Student: The surface this nanobody covers is a patch of strand, helix and loop on a DUF1488 domain-containing protein from Nitrobacteraceae.

The target sequence is MALTDAGFTDYDIDRSVVLFTMMDDTTSVPCAISTDAMDQIEGVKRTSASQREQQFLRLRDKIGERASQKFIAVELEGKPPGIILRAIDFRG

The starting nanobody is QVQLVESGGGLVQPGGSLRLSCAASRSVSGLYLIGWYRQAPGKERESVASHIRGYGTKYADSVKGRFTISRDNAKNTVYLQMNSLKPEDTAVYYCTTGYPGEPGFSWGQGTQVTVSS

The two are predicted to dock like this:
């Protein structure tokens, strides 16, 4: 896996994303995953705001693998440029 | 923090060529990431050409053999040479850069390329 160390940064409730970083040696790549994507991975309909960090930690290997794949494919988006994971990134 | 200014866009006939420039406020010789992206009206932004240190250079299938990414370290500038242009290459083109050991990547402001039918 090209990127490592999926590290929780924050839960942005207004945008419904968890912010995290991935590392390539000393270079950090800014990343986000939608709360809908995390709920879809776990097969749940709702997760409380207070549980979002622990949810991310349970899923961090799967989240990190997908973020690394999108980074190698150079699928940068957002401001600043980074990796954004949505429910579709984990389908099929 | 880096400032990126794209230039070199314009109106060109199909089959023509353009070279886009991305002038950086810092050295470009040690970049971790160099990328060119484009966004056509009503479409998602897509990667066109990129180089990531350790992972090589990648081109979108739609531009392979026609576009080439390069840099001029003396001028702190990254280039995208675009040959055999087609109407479907019409878009705003953005450069992006990232430096090793530094947080965050940057977009430029974009330059318009229009290939008339």
């Amino acid at each position: 896996m090209a990127l490592t160390d999926a590290g929780f940064t924050d839960y942005d409730i207004d945008r419904s994303v968890v912010l995290f970083t991935m590392m390539d040696d000393t270079t950090s790549v800014p990343c986000a995953i939608s709360t809908d994507a995390m709920d879809q991975i776990e097969g749940v309909k709702r997760t409380s705001a207070s549980q979002r960090e622990q949810q991310f930690l349970r899923l961090r290997d799967k989240i990190g693998e997908r973020a690394s794949q999108k980074f190698i494919a150079v699928e940068l988006e957002g401001k600043p440029p980074g990796i954004i994971l949505r429910a579709i990134d984990f389908r099929g | 923090q880096v400032q990126l200014v794209e230039s070199g866009g314009g109106l060109v006939q199909p089959g023509g060529s353009l070279r886009l420039s991305c002038a950086a406020s810092r050295s470009v010789s040690g970049l971790y990431l160099i990328g060119w992206y484009r966004q056509a009206p009503g479409k998602e932004r897509e990667s066109v050409a990129s180089h990531i240190r350790g992972y090589g250079t990648k081109y979108a299938d739609s531009v392979k053999g026609r576009f080439t990414i390069s840099r001029d370290n003396a001028k702190n500038t990254v280039y995208l040479q675009m040959n055999s242009l087609k109407p479907e290459d019409t878009a705003v083109y953005y450069c992006t850069t990232g430096y090793p050991g530094e947080p965050g990547f940057s977009w430029g402001q974009g330059t318009q390329v229009t290939v008339s039918s």

What lies in that patch?

Tutor: Numbering each chain sequentially, without an antibody scheme, the target offers D24 and T27 to P30 on strands, F71 and I72 on a helix, and loop residues including A2, V74, L76 and P81. All the structures and outcomes here are predictions from a model, with no experiment behind them.

Student: Each design modifies the working design, meaning the best so far. What happens with Y32→W and Y55→Q in the binder?

Tutor: The design is far inferior by the score. The binder's Y32, in CDR1, hydrogen-bonds to target D24 and rests against T27 and F71. Its Y55, in CDR2, hydrogen-bonds to the backbone of target A2 and touches D24 and I72. With both tyrosines replaced, the model cannot place the nanobody reliably, and neither substitution can be blamed alone.

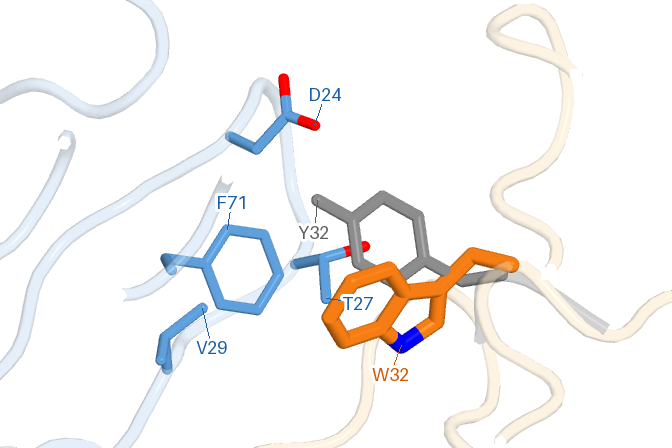
Y32→W overlaid on the earlier pose near target D24, T27, V29 and F71, with the old side chain gray, the new one orange and target residues blue. These views use one predicted model apiece and draw its polar contacts as dashes; the description keeps to bonds found in a majority of the models.

Student: What about K58→S with F105→V?

Tutor: By the score, it falls far below the starting design, with no dependable binding position. K58 in CDR2 only grazes target I72 and V74, whereas F105 in CDR3 sits against V29, F71 and P81. Valine may be too short to span that nonpolar surface, though the pair leaves the cause open.

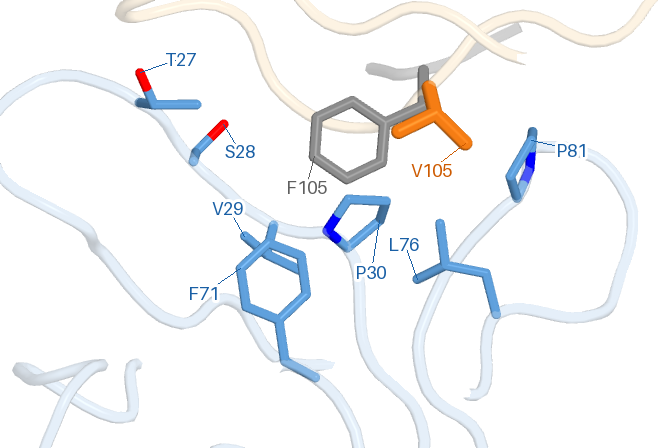
F105→V overlaid on the earlier pose, with target residues including V29, F71 and P81.

Student: And F105→Y alone?

Tutor: That is far inferior by the score too, and the placement becomes uncertain. Tyrosine keeps the ring and adds only a hydroxyl. I infer that the space among target V29, F71 and P81 is sensitive to shape and perhaps offers no partner for a polar group.

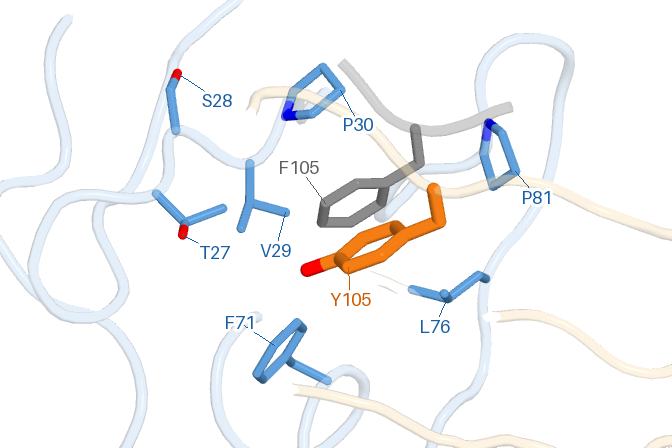
F105→Y with target residues including V29, P30, F71 and P81.

Student: How does E102→D in CDR3 fare?

Tutor: It is superior by the score and becomes the working design. E102 only brushes target S28, and the shorter aspartate keeps the charge without any lasting target contact. Elsewhere, binder L33 gains contacts with target F71 and L76. A small resettling of the interface might contribute, but the contacts at position 102 do not explain the gain.

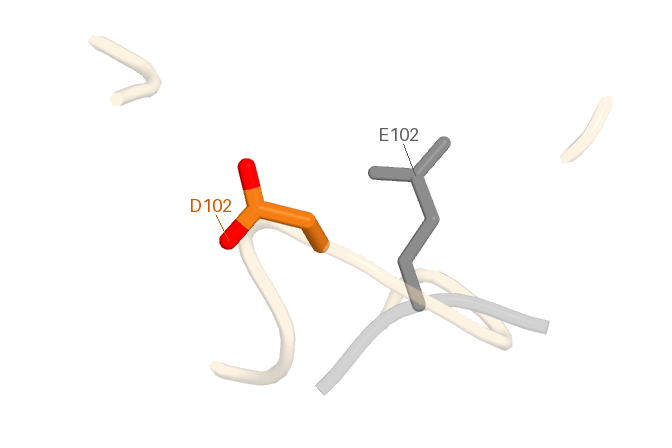
E102→D, with no target residue near enough to be drawn.

Student: With D102 in place, what do K58→I and F105→I do?

Tutor: The score puts this design far behind, and its binding position is unresolved. In the working design, K58 hydrogen-bonds to the backbone of target I72, and F105 lies against V29, P30 and P81. Isoleucine can neither donate that side-chain bond nor reproduce a flat ring, so either loss could matter.

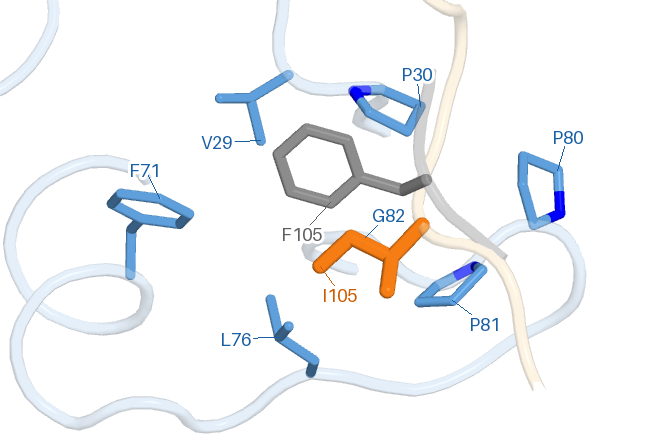
F105→I overlaid on the earlier pose, with target residues including V29, P30 and P81.

Student: Suppose the binder takes L33→A and Y55→E.

Tutor: The result is far inferior by the score, with no trustworthy model of the complex. Alanine removes most of the side chain that meets target F71 and L76. Glutamate replaces a ring touching A2 and I72 and brings negative charge near the target's D24. Both lost packing and repulsion are plausible causes.

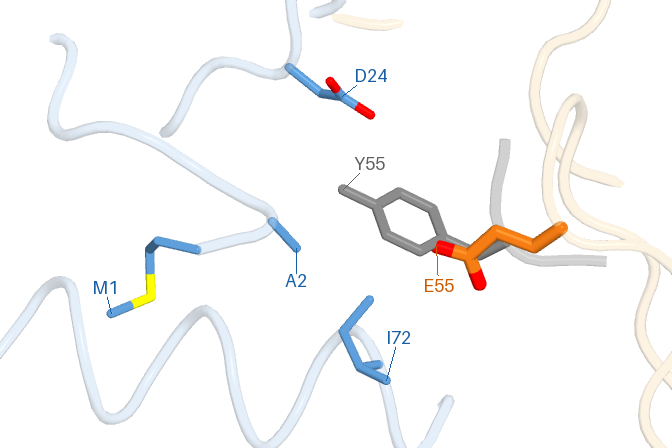
Y55→E overlaid on the earlier pose near target M1, A2, D24 and I72.

Student: How about Y32→V together with F105→I?

Tutor: This pair ranks far below the working design by the score, and the model settles on no clear placement. Valine cannot make Y32's hydrogen bond to target D24, and isoleucine changes the shape facing V29, P30 and P81. Both are hydrophobic, so greasiness alone seems insufficient to replace these two rings.

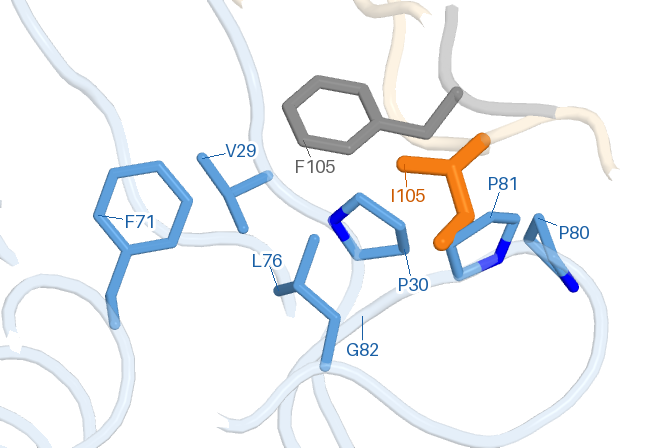
F105→I overlaid on the earlier pose, with target residues including V29, F71 and P81.

Student: What comes of Y55→D and P100→L?

Tutor: A far inferior design by the score, again without a reliable position. Aspartate gives up the tyrosine's contacts with target A2 and I72 and, like glutamate, may be repelled by D24. P100 only skims target T26, T27 and S28, but proline restricts the backbone, so replacing it could also loosen CDR3.

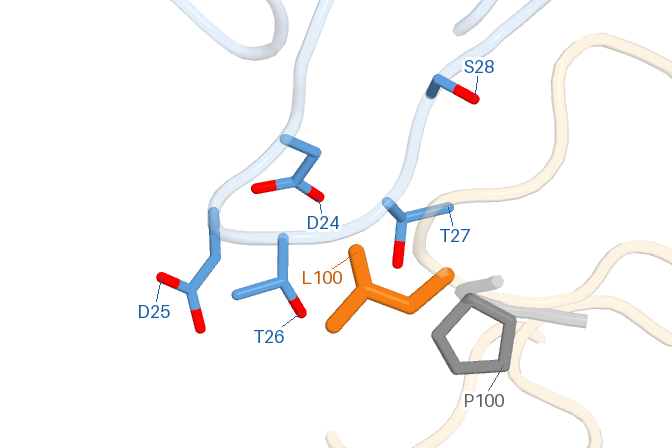
P100→L overlaid on the earlier pose beside target D24 through S28.

Student: And K58→M with F105→G?

Tutor: By the score it is far inferior, and the docking is uncertain. Methionine lacks the amino group that bonds to the backbone of target I72. Glycine leaves no side chain for V29, P30 and P81 and makes the loop more flexible. I suspect the missing ring, although this design does not isolate it.

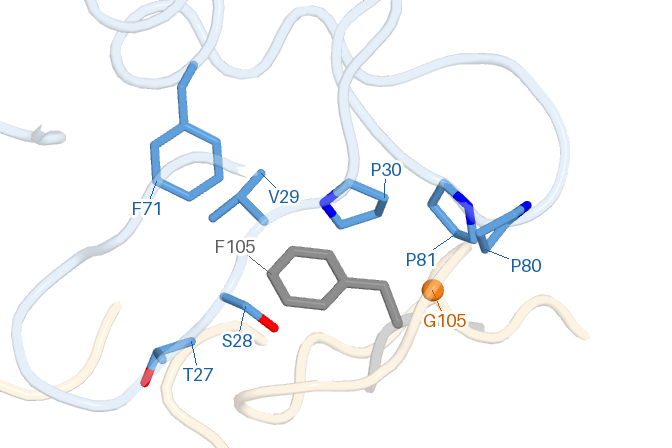
F105→G overlaid on the earlier pose, with target residues including V29, P30 and P81.

Student: What if Y32→W is paired with I52→L?

Tutor: The design drops far below the working design by the score. Yet W32 keeps the hydrogen bond to target D24 and the contacts with T27 and F71, and also reaches V29. L52, in CDR2, touches F71 as isoleucine does. The binder even adds contacts from L33 to target V74 and from F105 to L76, plus a hydrogen bond from its G101 backbone to T27. These contacts do not account for the drop, and a busier interface need not be a better one.

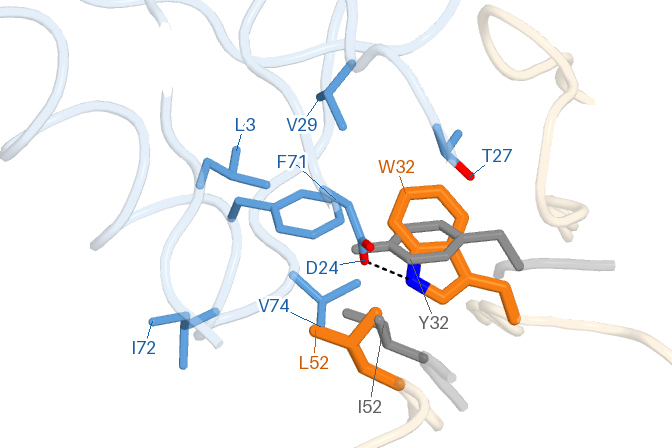
Y32→W and I52→L, with target residues including D24, T27, V29 and F71.

Student: Where do I52→M and F105→V land?

Tutor: Far behind by the score, with no credible placement. I52 rests on target F71, and the more flexible methionine may sit there less snugly. Valine again removes the ring facing V29, P30 and P81. Both designs containing V105 do badly, which casts suspicion on it, though each carries a second substitution.

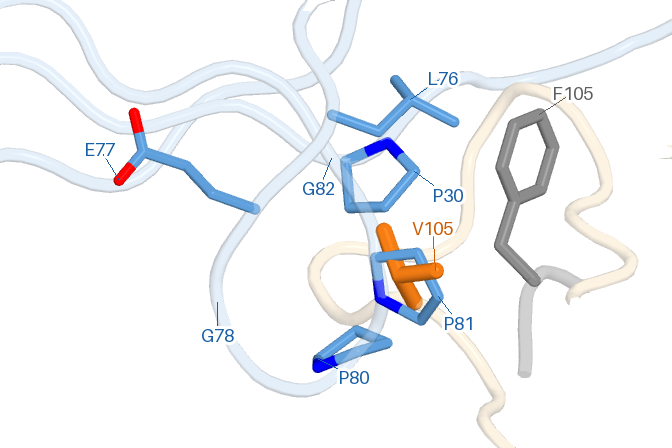
F105→V overlaid on the earlier pose, with target residues including P30, L76 and P81.

Student: What is the effect of I34→M and T96→I?

Tutor: The pair is superior by the score, and both substitutions enter the working design. Position 34 in CDR1 makes no consistent target contact with either residue. At the base of CDR3, T96 hardly reaches target P81, while I96 nestles against both L76 and P81. Binder F105 also picks up T27, though L33 loses F71 and L76, and W107 loses L76. A larger nonpolar side chain at 96 plausibly suits that hydrophobic spot, but M34 could contribute indirectly.

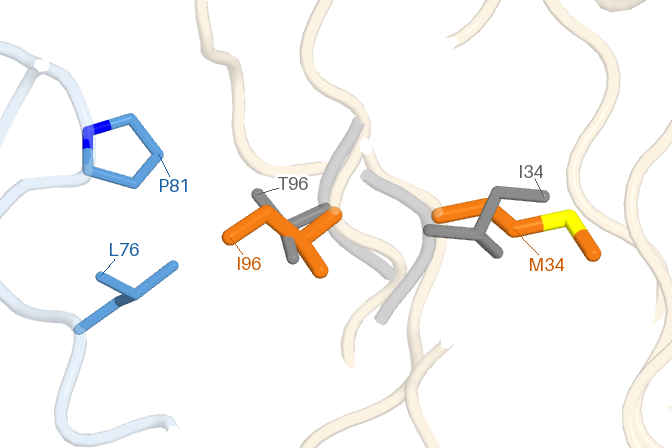
T96→I and I34→M, with target L76 and P81.

Student: From there, what about P100→H and F105→E?

Tutor: That design is far inferior by the score, and the model cannot orient it with confidence. Histidine removes the proline's backbone constraint beside target T26 to S28. Glutamate puts a charge where the ring meets T27, V29, P30 and P81, a largely nonpolar surface unlikely to repay the cost of shedding water.

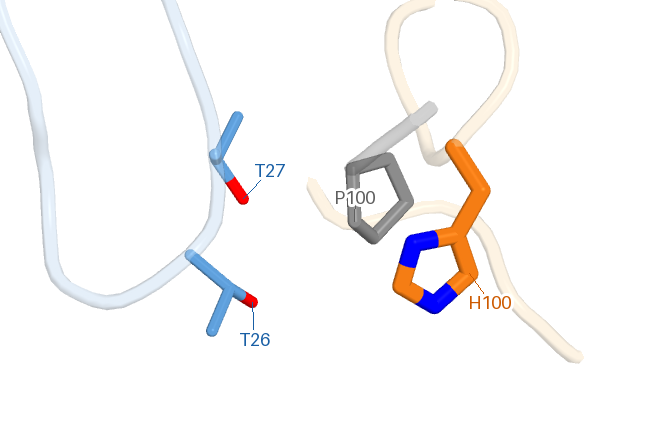
P100→H overlaid on the earlier pose near target T26 and T27.

Student: How do Y55→R and K58→I do together?

Tutor: By the score they give a superior design, so both are carried forward. Just before the change, Y55 hydrogen-bonds to the backbone of target A2 and touches A2 and I72. R55 keeps the A2 interactions, lets go of I72 and forms a salt bridge with D24. I58 loses lysine's hydrogen bond to the I72 backbone and only brushes I72 and V74.

The salt bridge is an appealing explanation, consistent with the poor showing of designs with glutamine or an acid at 55, but arginine never appears without I58. Since I58 is tolerated here, F105→I looks the likelier cause of their earlier joint failure.

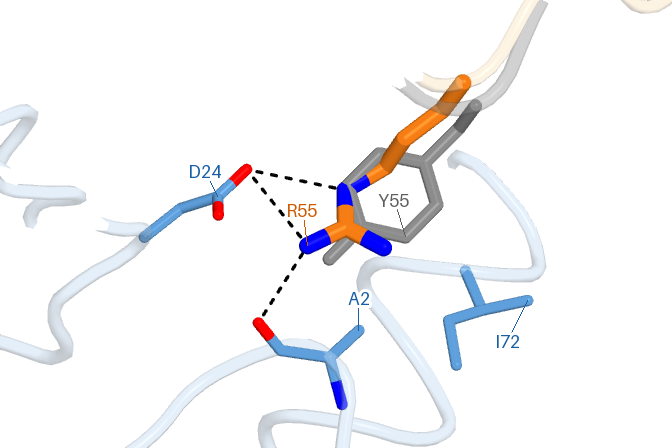
Y55→R with target A2, D24 and I72.

Student: What does I96→R do alone?

Tutor: It makes the design far inferior by the score and leaves the binding position in doubt. I96 fits against target L76 and P81, neither of which offers a countercharge. Arginine is probably too long and too polar for that spot.

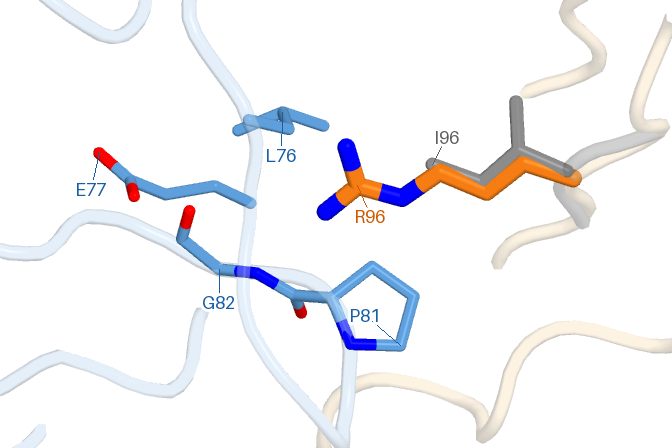
I96→R overlaid on the earlier pose near target L76, E77, P81 and G82.

Student: And Y32→F with I96→E?

Tutor: The score places it far below the working design, with no dependable pose. Phenylalanine keeps the ring but lacks the hydroxyl that bonds to target D24, while glutamate brings charge to L76 and P81. Given the arginine result, charge of either sign may be unwelcome at 96, but F32 could share the blame.

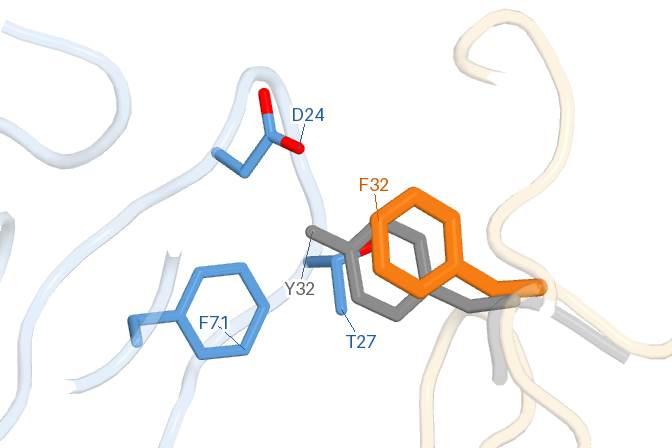
Y32→F overlaid on the earlier pose near target D24, T27 and F71.

Student: Which design is best overall?

Tutor: The one combining I34→M, Y55→R, K58→I, T96→I and E102→D. It is far superior to the start by the score, and its interface is predicted with confidence.

Its sequence is QVQLVESGGGLVQPGGSLRLSCAASRSVSGLYLMGWYRQAPGKERESVASHIRGRGTIYADSVKGRFTISRDNAKNTVYLQMNSLKPEDTAVYYCITGYPGDPGFSWGQGTQVTVSS

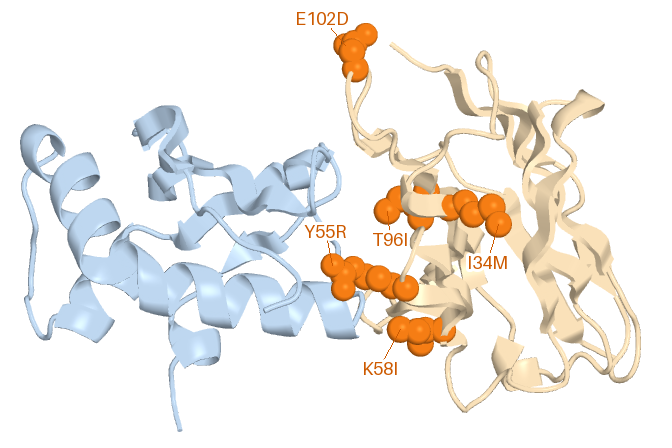
The whole final complex, with the target pale blue, the binder pale orange and the side chains that differ from the start as orange spheres.

Student: So what does this target want from a binder?

Tutor: The predictions favor nonpolar cover for its hydrophobic patch: phenylalanine at binder position 105 against target V29, P30 and P81, isoleucine at 96 against L76 and P81, and isoleucine at 52 against F71. Around target D24, they favor tyrosine at 32 for a hydrogen bond and arginine at 55 for a salt bridge.

The binder's framework also carries the modelled interface, although no substitution probes those contacts. Y37 and W107 touch target L76 and hydrogen-bond to the backbones of V74 and G78 respectively, while S47 joins CDR2's S50 against V74.

The predictions argue against replacing F105, even with tyrosine, and against charge at 96. With less certainty, because those substitutions come in pairs, they also discourage an acid at 55 and replacing Y32 or P100.